# Shaping a minibinder against ribosomal protein bL27

The starting design was a helical minibinder of 65 residues, set against bL27, a protein of the large subunit of the bacterial ribosome.

Target sequence: MGRSKGGSGAKNGRQSNPKHLGVKKYAGELVTAGSIIVKQRGTKFFPGDNAKRAGDDSIFATADGKVVFHESNNRKYISIVNA

Starting binder sequence: SEAMRRKVARLLIKGQADNNGGDTELSRSQIRKIYKQIAKAFDISDATAYGIFLQVYLEYKEENQ

Modelled complex:
């Protein structure tokens, strides 16, 4: 019988901190310029209208408005829509 | 607002048309996805969202013919 110490804790040393990553604003939510919409490692989401990608790959609003998630060409986009 | 609803619908329609390589003939599943997203975004019924979708969709097709 194998020891419980061998490989069973797979990926134990790899840091994953889900409380820092993820979608922070929901679809339809009103946000202000500067609001973080998603924190991500890499580009799971791309910036659309009135949104930009920060140096850490977060997507943030550059205008006030309503958060819209949309797809195009197999990419997921986040846009901020205002009147 | 009415203007905001139309802008959101147009954004969603363009996204699905792009998935078709620019072809504005959307499938049933693409259409359903759009008006359900509109309904959620504005907290309105599917029927109301479909009405908004349809009006904007006809305008979009006309502009991109």
């Amino acid at each position: 019988m194998g020891r419980s110490k061998g490989g069973s804790g797979a990926k134990n040393g790899r840091q994953s901190n889900p409380k820092h990553l993820g979608v922070k604003k929901y679809a339809g939510e009103l946000v202000t310029a500067g609001s973080i919409i998603v924190k991500q490692r890499g580009t799971k989401f791309f910036p659309g209208d009135n949104a930009k990608r920060a140096g850490d790959d977060s997507i943030f609003a550059t205008a006030d408005g309503k958060v819209v998630f949309h797809e195009s060409n197999n990419r997921k986009y986040i846009s901020i829509v205002n009147a | 607002s009415e203007a905001m609803r139309r802008k959101v619908a147009r954004l969603l329609i363009k996204g699905q048309a792009d998935n078709n390589g620019g072809d504005t003939e959307l499938s049933r599943s693409q259409i359903r996805k759009i008006y359900k997203q509109i309904a959620k975004a504005f907290d309105i019924s599917d029927a109301t969202a479909y009405g908004i979708f349809l009006q904007v969709y006809l305008e979009y097709k006309e502009e991109n013919q």

The first helix lay along the target's strands and adjoining loops. Binder Met4 rested on target Lys66 and Asn82, Val8 on Val68 and Val81, Leu11 on Val68 and His70, and Leu12 on His70. Binder Lys7 met target Val81 and hydrogen-bonded to the backbone of Asn82 and Ala83. Further along, binder Asp18 bonded to target Ser72, and Asn19 to the backbone of Asn73.

From the second helix, binder Lys33 formed a salt bridge with target Glu71, and Gln37 bonded to the backbone of Phe69. Binder Ala41 made a backbone hydrogen bond to target Lys66, against which Phe42 also lay.

All structures and outcomes here were computed, and none was measured in a laboratory. Each variant was built on the working design, the best so far, and compared with it. Every change was made in the binder.

## 1. Positions 1, 15 and 18

Ser1 to Lys, Gly15 to Glu and Asp18 to Gly made what was probably a far worse binder. Ser1 had only grazed target Ala83, and Gly15 had brushed Glu71 and Ser72. The variant could not be placed reliably. Glycine cannot supply Asp18's side-chain bond to Ser72, and the new glutamate may have been repelled by target Glu71.

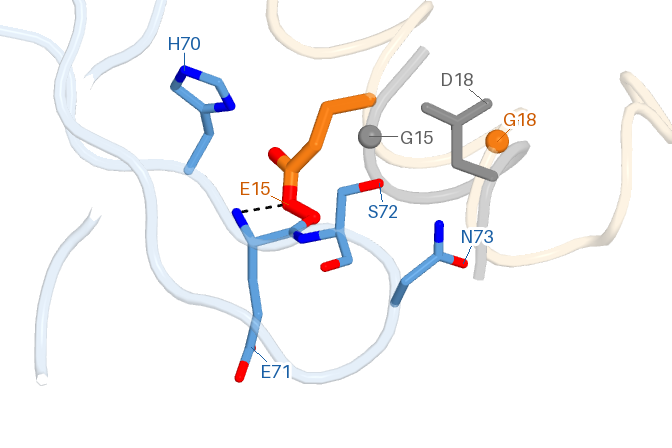
Gly15 to Glu and Asp18 to Gly near target Glu71 and Ser72, with old side chains gray, new ones orange and target residues blue. Dashes in these pictures mark polar contacts in a single prediction; only those that persist from model to model count as bonds in the text.

## 2. Positions 11 and 18

Leu11 to Arg with Asp18 to Ser was a probable severe impairment, and left the binding position uncertain. Arginine put a charge where leucine had covered target Val68 and His70, while serine may have been too short to reach Ser72.

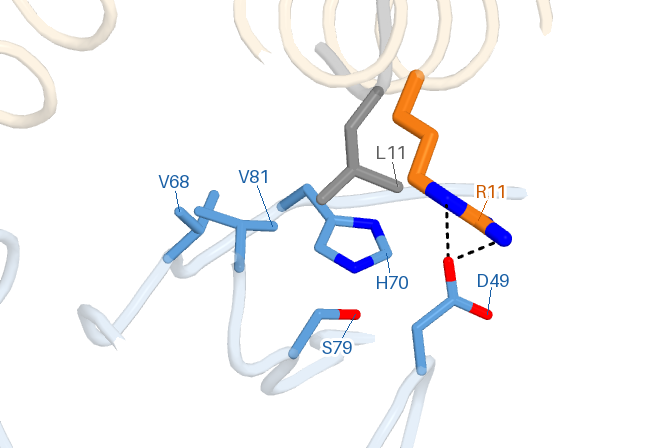
Leu11 to Arg near target Val68, His70 and Val81.

## 3. Positions 7 and 18

For Lys7 to Arg and Asp18 to Glu, the predicted outcome was a large loss of affinity. Both changes kept the charge but lengthened a side chain that bonded to the target. No dependable model of the complex emerged, so the loss could not be traced to either.

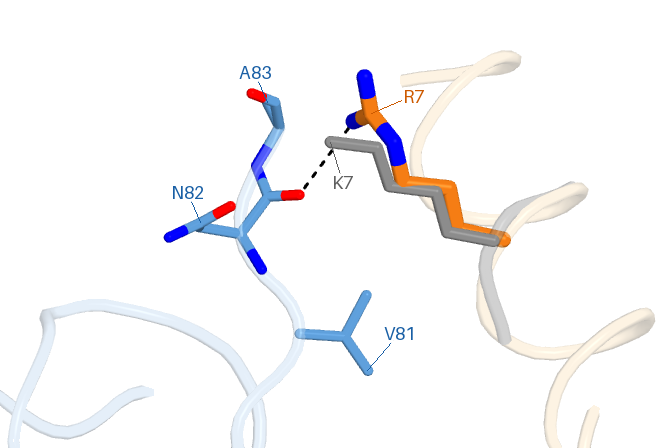
Lys7 to Arg near target Val81, Asn82 and Ala83.

## 4. Positions 11 and 18

Relative to the working design, Leu11 to Thr and Asp18 to Leu greatly weakened the predicted association, and the pose was unresolved. Threonine offered target Val68 and His70 less nonpolar surface, and a leucine side chain cannot hydrogen-bond to Ser72. Either could have mattered.

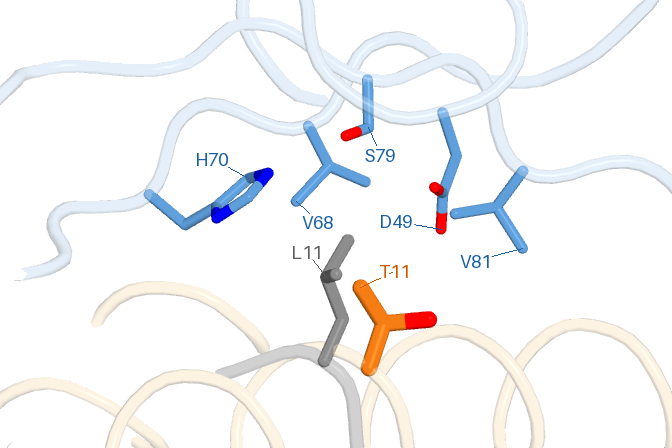
Leu11 to Thr near target Val68, His70 and Val81.

## 5. Positions 18 and 19

Asp18 to Glu and Asn19 to Glu probably gave a much poorer binder, with no trustworthy placement. The original pair had bonded to target Ser72 and the Asn73 backbone. Glutamate lacks asparagine's side-chain hydrogen-bond donor, and the added negative charge may have been unwelcome near target Glu71.

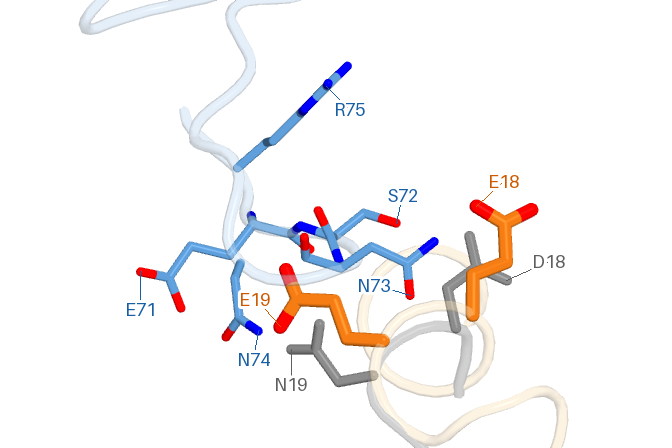
Asp18 to Glu and Asn19 to Glu, overlaid on the earlier pose near target Glu71, Ser72 and Asn73.

## 6. Position 41

Ala41 to Leu was a probable large improvement. The backbone bond from this second-helix position to target Lys66 disappeared, and the longer side chain reached target Ala27 instead. Covering that small nonpolar residue apparently outweighed the lost bond. The variant became the working design.

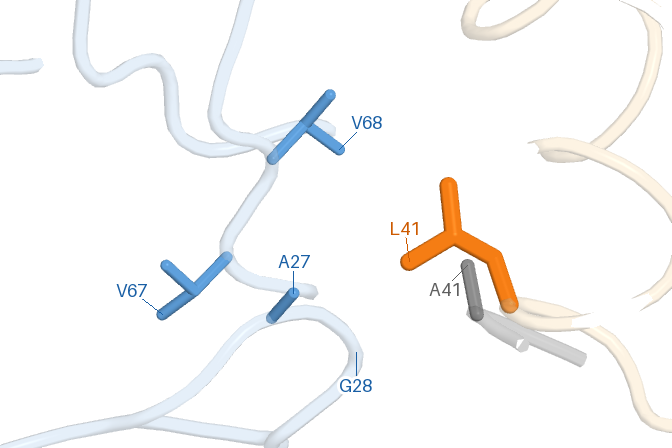
Ala41 to Leu near target Ala27, Gly28 and Val68.

## 7. Positions 11 and 42

With Leu11 to Val and Phe42 to His, predicted affinity fell steeply. The shorter valine kept target His70 but no longer reached Val68. Histidine still lay against target Lys66 and added a hydrogen bond to it. That bond evidently did not make up for reduced nonpolar surface at one or both positions.

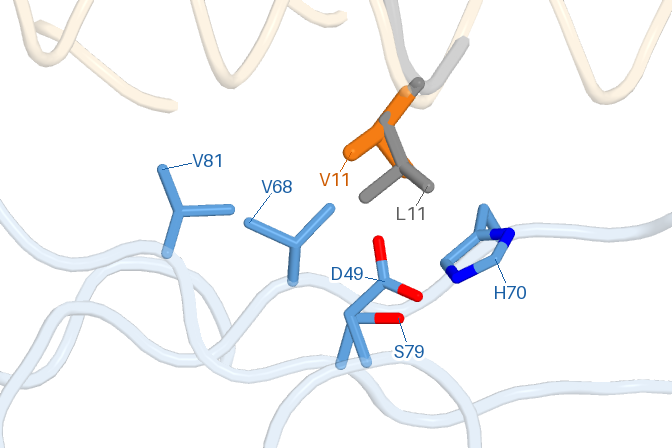
Leu11 to Val near target Val68, His70 and Val81.

## 8. Positions 7, 11 and 18

Lys7 to Ile, Leu11 to His and Asp18 to Ala left the modelled association far weaker than the working design's, with no clear pose. Isoleucine and alanine removed the groups that had bonded to the target's terminal backbone and Ser72. Histidine also brought polarity beside target Val68, so several causes were plausible.

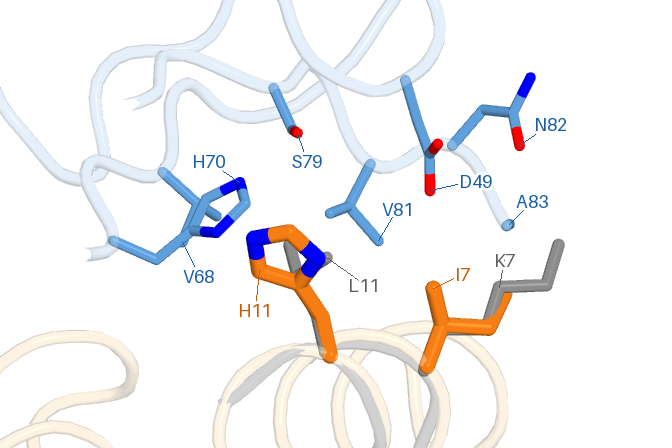
Lys7 to Ile and Leu11 to His, overlaid on the earlier pose near target Val68, His70, Val81 and Asn82.

## 9. Positions 7 and 8

Lys7 to Arg and Val8 to Phe produced what was probably a better binder. Arginine kept lysine's contact with target Val81 and its bonds to the Asn82 and Ala83 backbone. Val8 had by now been touching Val81, whereas phenylalanine lay on Val68.

The surroundings adjusted too. Binder Ala3 gained target Ala83 and Leu41 gained Gly28, while Leu11 lost Val68, Phe42 lost Lys66, and Gln37 lost its bond to Phe69. The ring may have covered Val68 more fully, although neither change was tested alone. Both entered the working design.

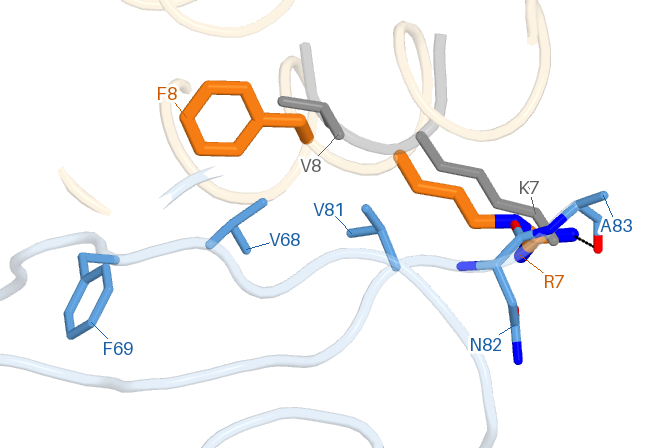
Lys7 to Arg and Val8 to Phe near target Val68, Val81, Asn82 and Ala83.

## 10. Position 16

Gln16 to Asn was a probable wash. Neither amide made a lasting contact with the target, which may explain why shortening this first-helix side chain mattered little. The working design kept Gln16.

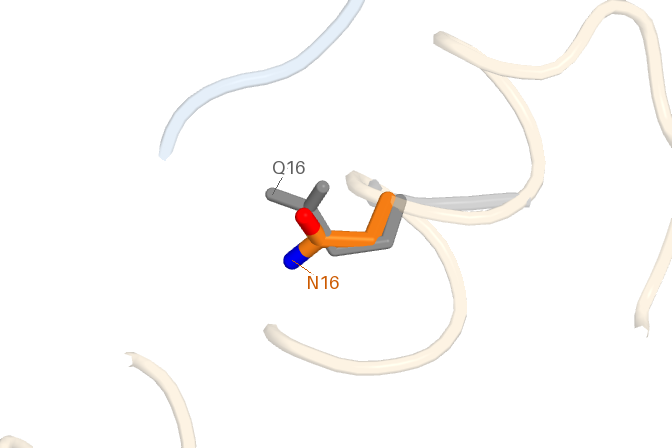
Gln16 to Asn, with no target residue near enough to be drawn.

## 11. Positions 8, 11 and 18

Phe8 to Val, Leu11 to Ile and Asp18 to Glu brought a large predicted loss of affinity. Valine touched target Val68 and Val81, isoleucine kept His70, and glutamate kept the Ser72 bond. Binder Gln37 and Phe42 regained their earlier partners, Ala3 lost target Ala83, and Met4 moved from Asn82 to Ala83. These contacts did not explain so large a loss, though giving up the ring may have contributed.

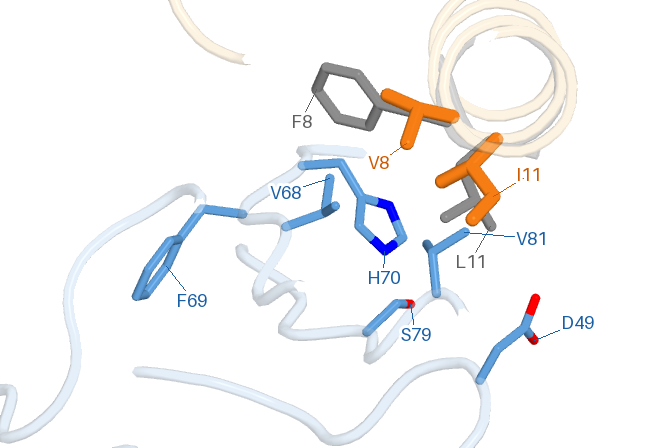
Phe8 to Val and Leu11 to Ile near target Val68, His70 and Val81.

## 12. Positions 7 and 41

Compared with the working design, Arg7 to Gln and Leu41 to Gln sharply weakened the predicted association. Gln7 kept target Val81 and the Asn82 bond, but touched Ala83 without bonding to it. Gln41 left target Ala27 and Gly28 to lie on Val68 and bond to the Val67 backbone. The new bond seemingly could not offset losing the positive charge, the leucine contact, or both.

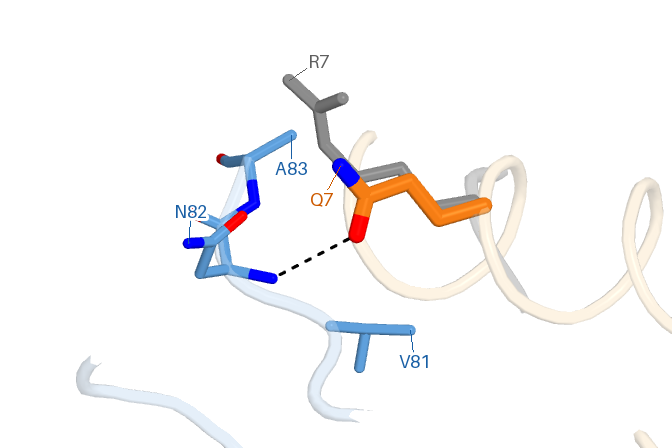
Arg7 to Gln near target Val81, Asn82 and Ala83.

## 13. Positions 4, 8 and 37

Met4 to Phe, Phe8 to Tyr and Gln37 to Glu probably made a far worse binder. Phe4 kept target Lys66 and Val81 but traded Asn82 for Val68, where Tyr8 also sat. Glu37 lost glutamine's faint contact with target Phe69, and binder Leu41 lost Gly28. Two rings may have crowded Val68, or the added hydroxyl and charge may have been poorly accommodated.

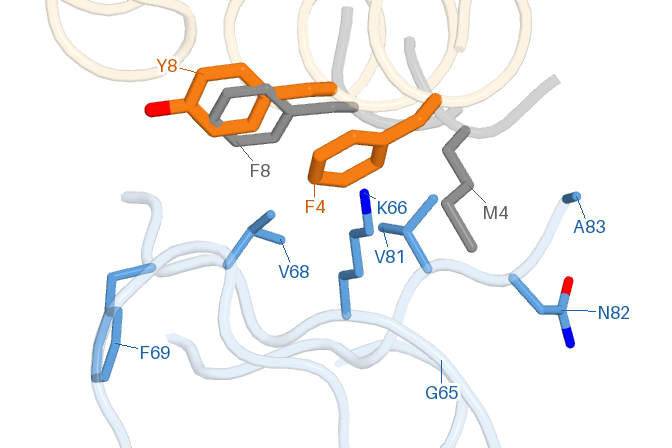
Met4 to Phe and Phe8 to Tyr near target Lys66, Val68, Val81 and Asn82.

## 14. Positions 3, 5 and 25

Ala3 to Gln, Arg5 to Ile and Glu25 to Asp were together a probable improvement. Gln3 touched target Ala83, as alanine had. Position 5 in the first helix and position 25 in a loop had no persistent target contact before or after. Binder Phe42 returned to target Lys66, while Arg7 lost its bond to Ala83. The contacts gave no clear reason for the gain, and all three changes joined the working design.

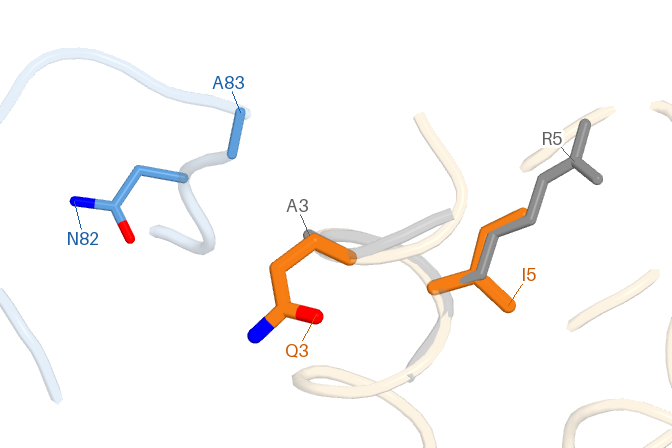
Ala3 to Gln and Arg5 to Ile, with target Asn82 and Ala83.

## 15. Positions 19 and 41

For Asn19 to Phe and Leu41 to Phe, the prediction was a large drop in affinity, without a reliable pose. Phe19 had no side-chain group to bond to the backbone of target Asn73. Phe41 remained nonpolar, but may have been too bulky for leucine's place against Ala27 and Gly28.

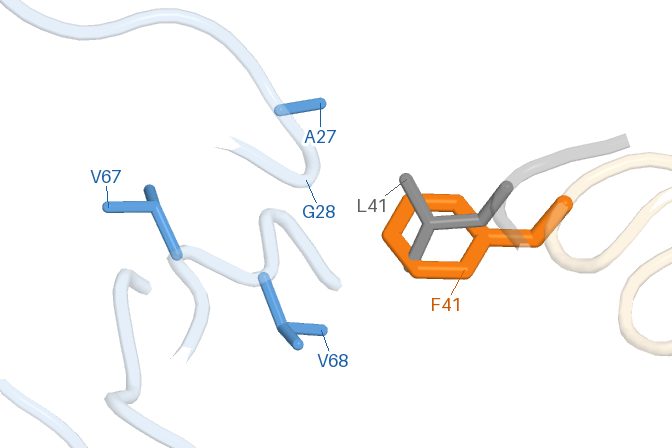
Leu41 to Phe near target Ala27, Gly28 and Val68.

## 16. Positions 1 and 8

Against the working design, Ser1 to Tyr and Phe8 to Trp greatly weakened the modelled association and left the placement in doubt. Tryptophan may have overfilled the space over target Val68. The tyrosine, replacing a serine that had merely skimmed Ala83, could also have interfered.

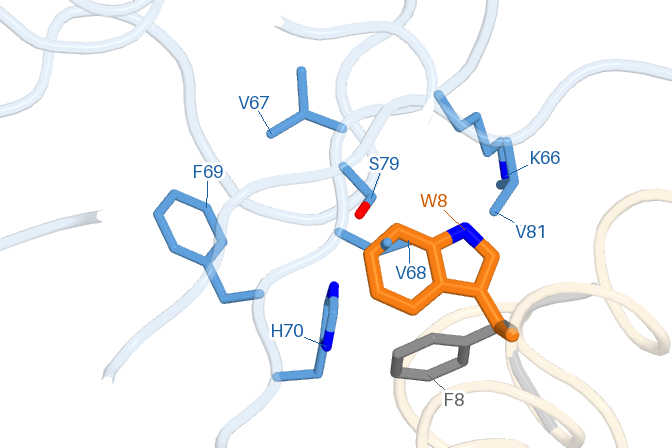
Phe8 to Trp, overlaid on the earlier pose near target Val68, His70 and Val81.

## 17. Positions 4, 7 and 42

Met4 to Glu, Arg7 to Asn and Phe42 to Met yielded what was probably a much poorer binder, which could not be positioned with confidence. Glutamate might have paired with target Lys66, but it replaced a nonpolar chain that also covered Val81. Asparagine had less reach toward the Asn82 backbone, and methionine removed the ring beside Lys66. Their effects could not be separated.

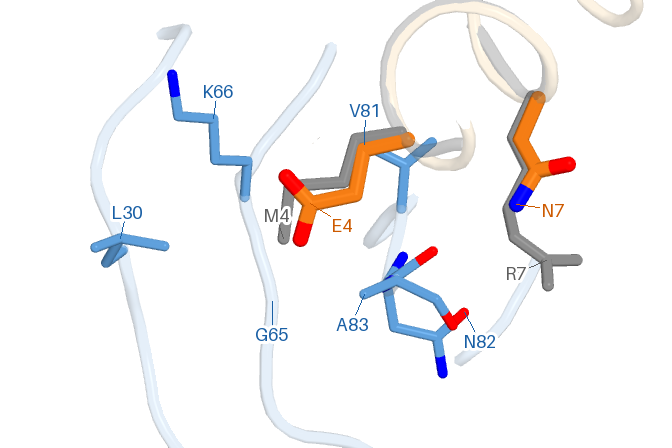
Met4 to Glu and Arg7 to Asn, overlaid on the earlier pose near target Lys66, Val81 and Asn82.

## 18. Positions 15 and 42

Gly15 to Arg with Phe42 to Tyr was a probable major impairment, with no settled pose. Arginine might have complemented target Glu71, but perhaps lacked room where glycine had passed close to Glu71 and Ser72. Tyrosine added a hydroxyl beside target Lys66 that may also have fitted poorly.

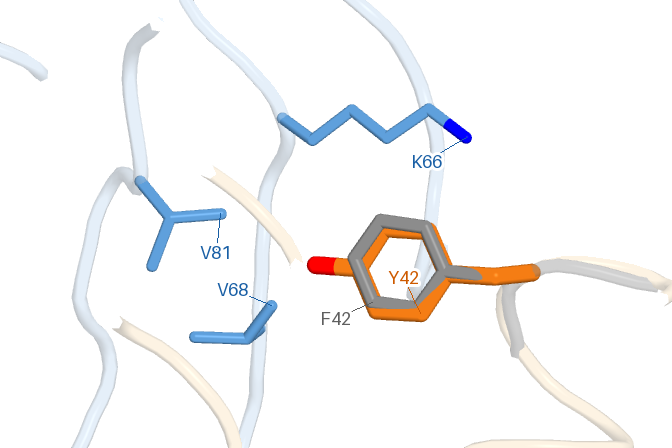
Phe42 to Tyr, overlaid on the earlier pose near target Lys66, Val68 and Val81.

## The resulting design

Variant 14 was the best overall, with a confidently modelled interface and far better predicted binding than the start. It carried Ala3 to Gln, Arg5 to Ile, Lys7 to Arg, Val8 to Phe, Glu25 to Asp and Ala41 to Leu.

Final binder sequence: SEQMIRRFARLLIKGQADNNGGDTDLSRSQIRKIYKQIAKLFDISDATAYGIFLQVYLEYKEENQ

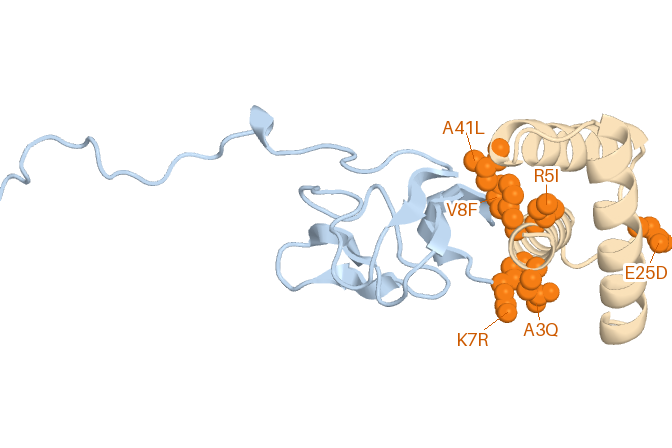
The final complex, with the target pale blue, the binder pale orange and side chains that differ from the start as orange spheres.

## What this target wants

The predictions favored closely fitted nonpolar side chains. The clearest case was binder Leu41, the only improvement isolated as a single change, which finally lay on target Ala27 and Gly28. On the strands, they favored binder Met4 against target Lys66 and Val81, Phe8 on Val68, Leu11 on His70, and Phe42 along Lys66.

Polar groups were favored at the edges. Binder position 7 suited a long, positive side chain that crossed target Val81 to reach the Asn82 backbone, with Gln3 nearby on Ala83. At the other end, binder Asp18 bonded to target Ser72, and Asn19 to the Asn73 backbone.

The predictions argued against trading nonpolar contacts for hydrogen bonds, enlarging the ring at binder position 8, putting rings at 4 or 41, and replacing Gly15 with a charged residue. Every variant that altered Leu11, Asp18, Asn19 or Phe42 also fared far worse, even with similar side chains. Because those changes always came in combination, these cautions apply more firmly to the combinations than to any single residue.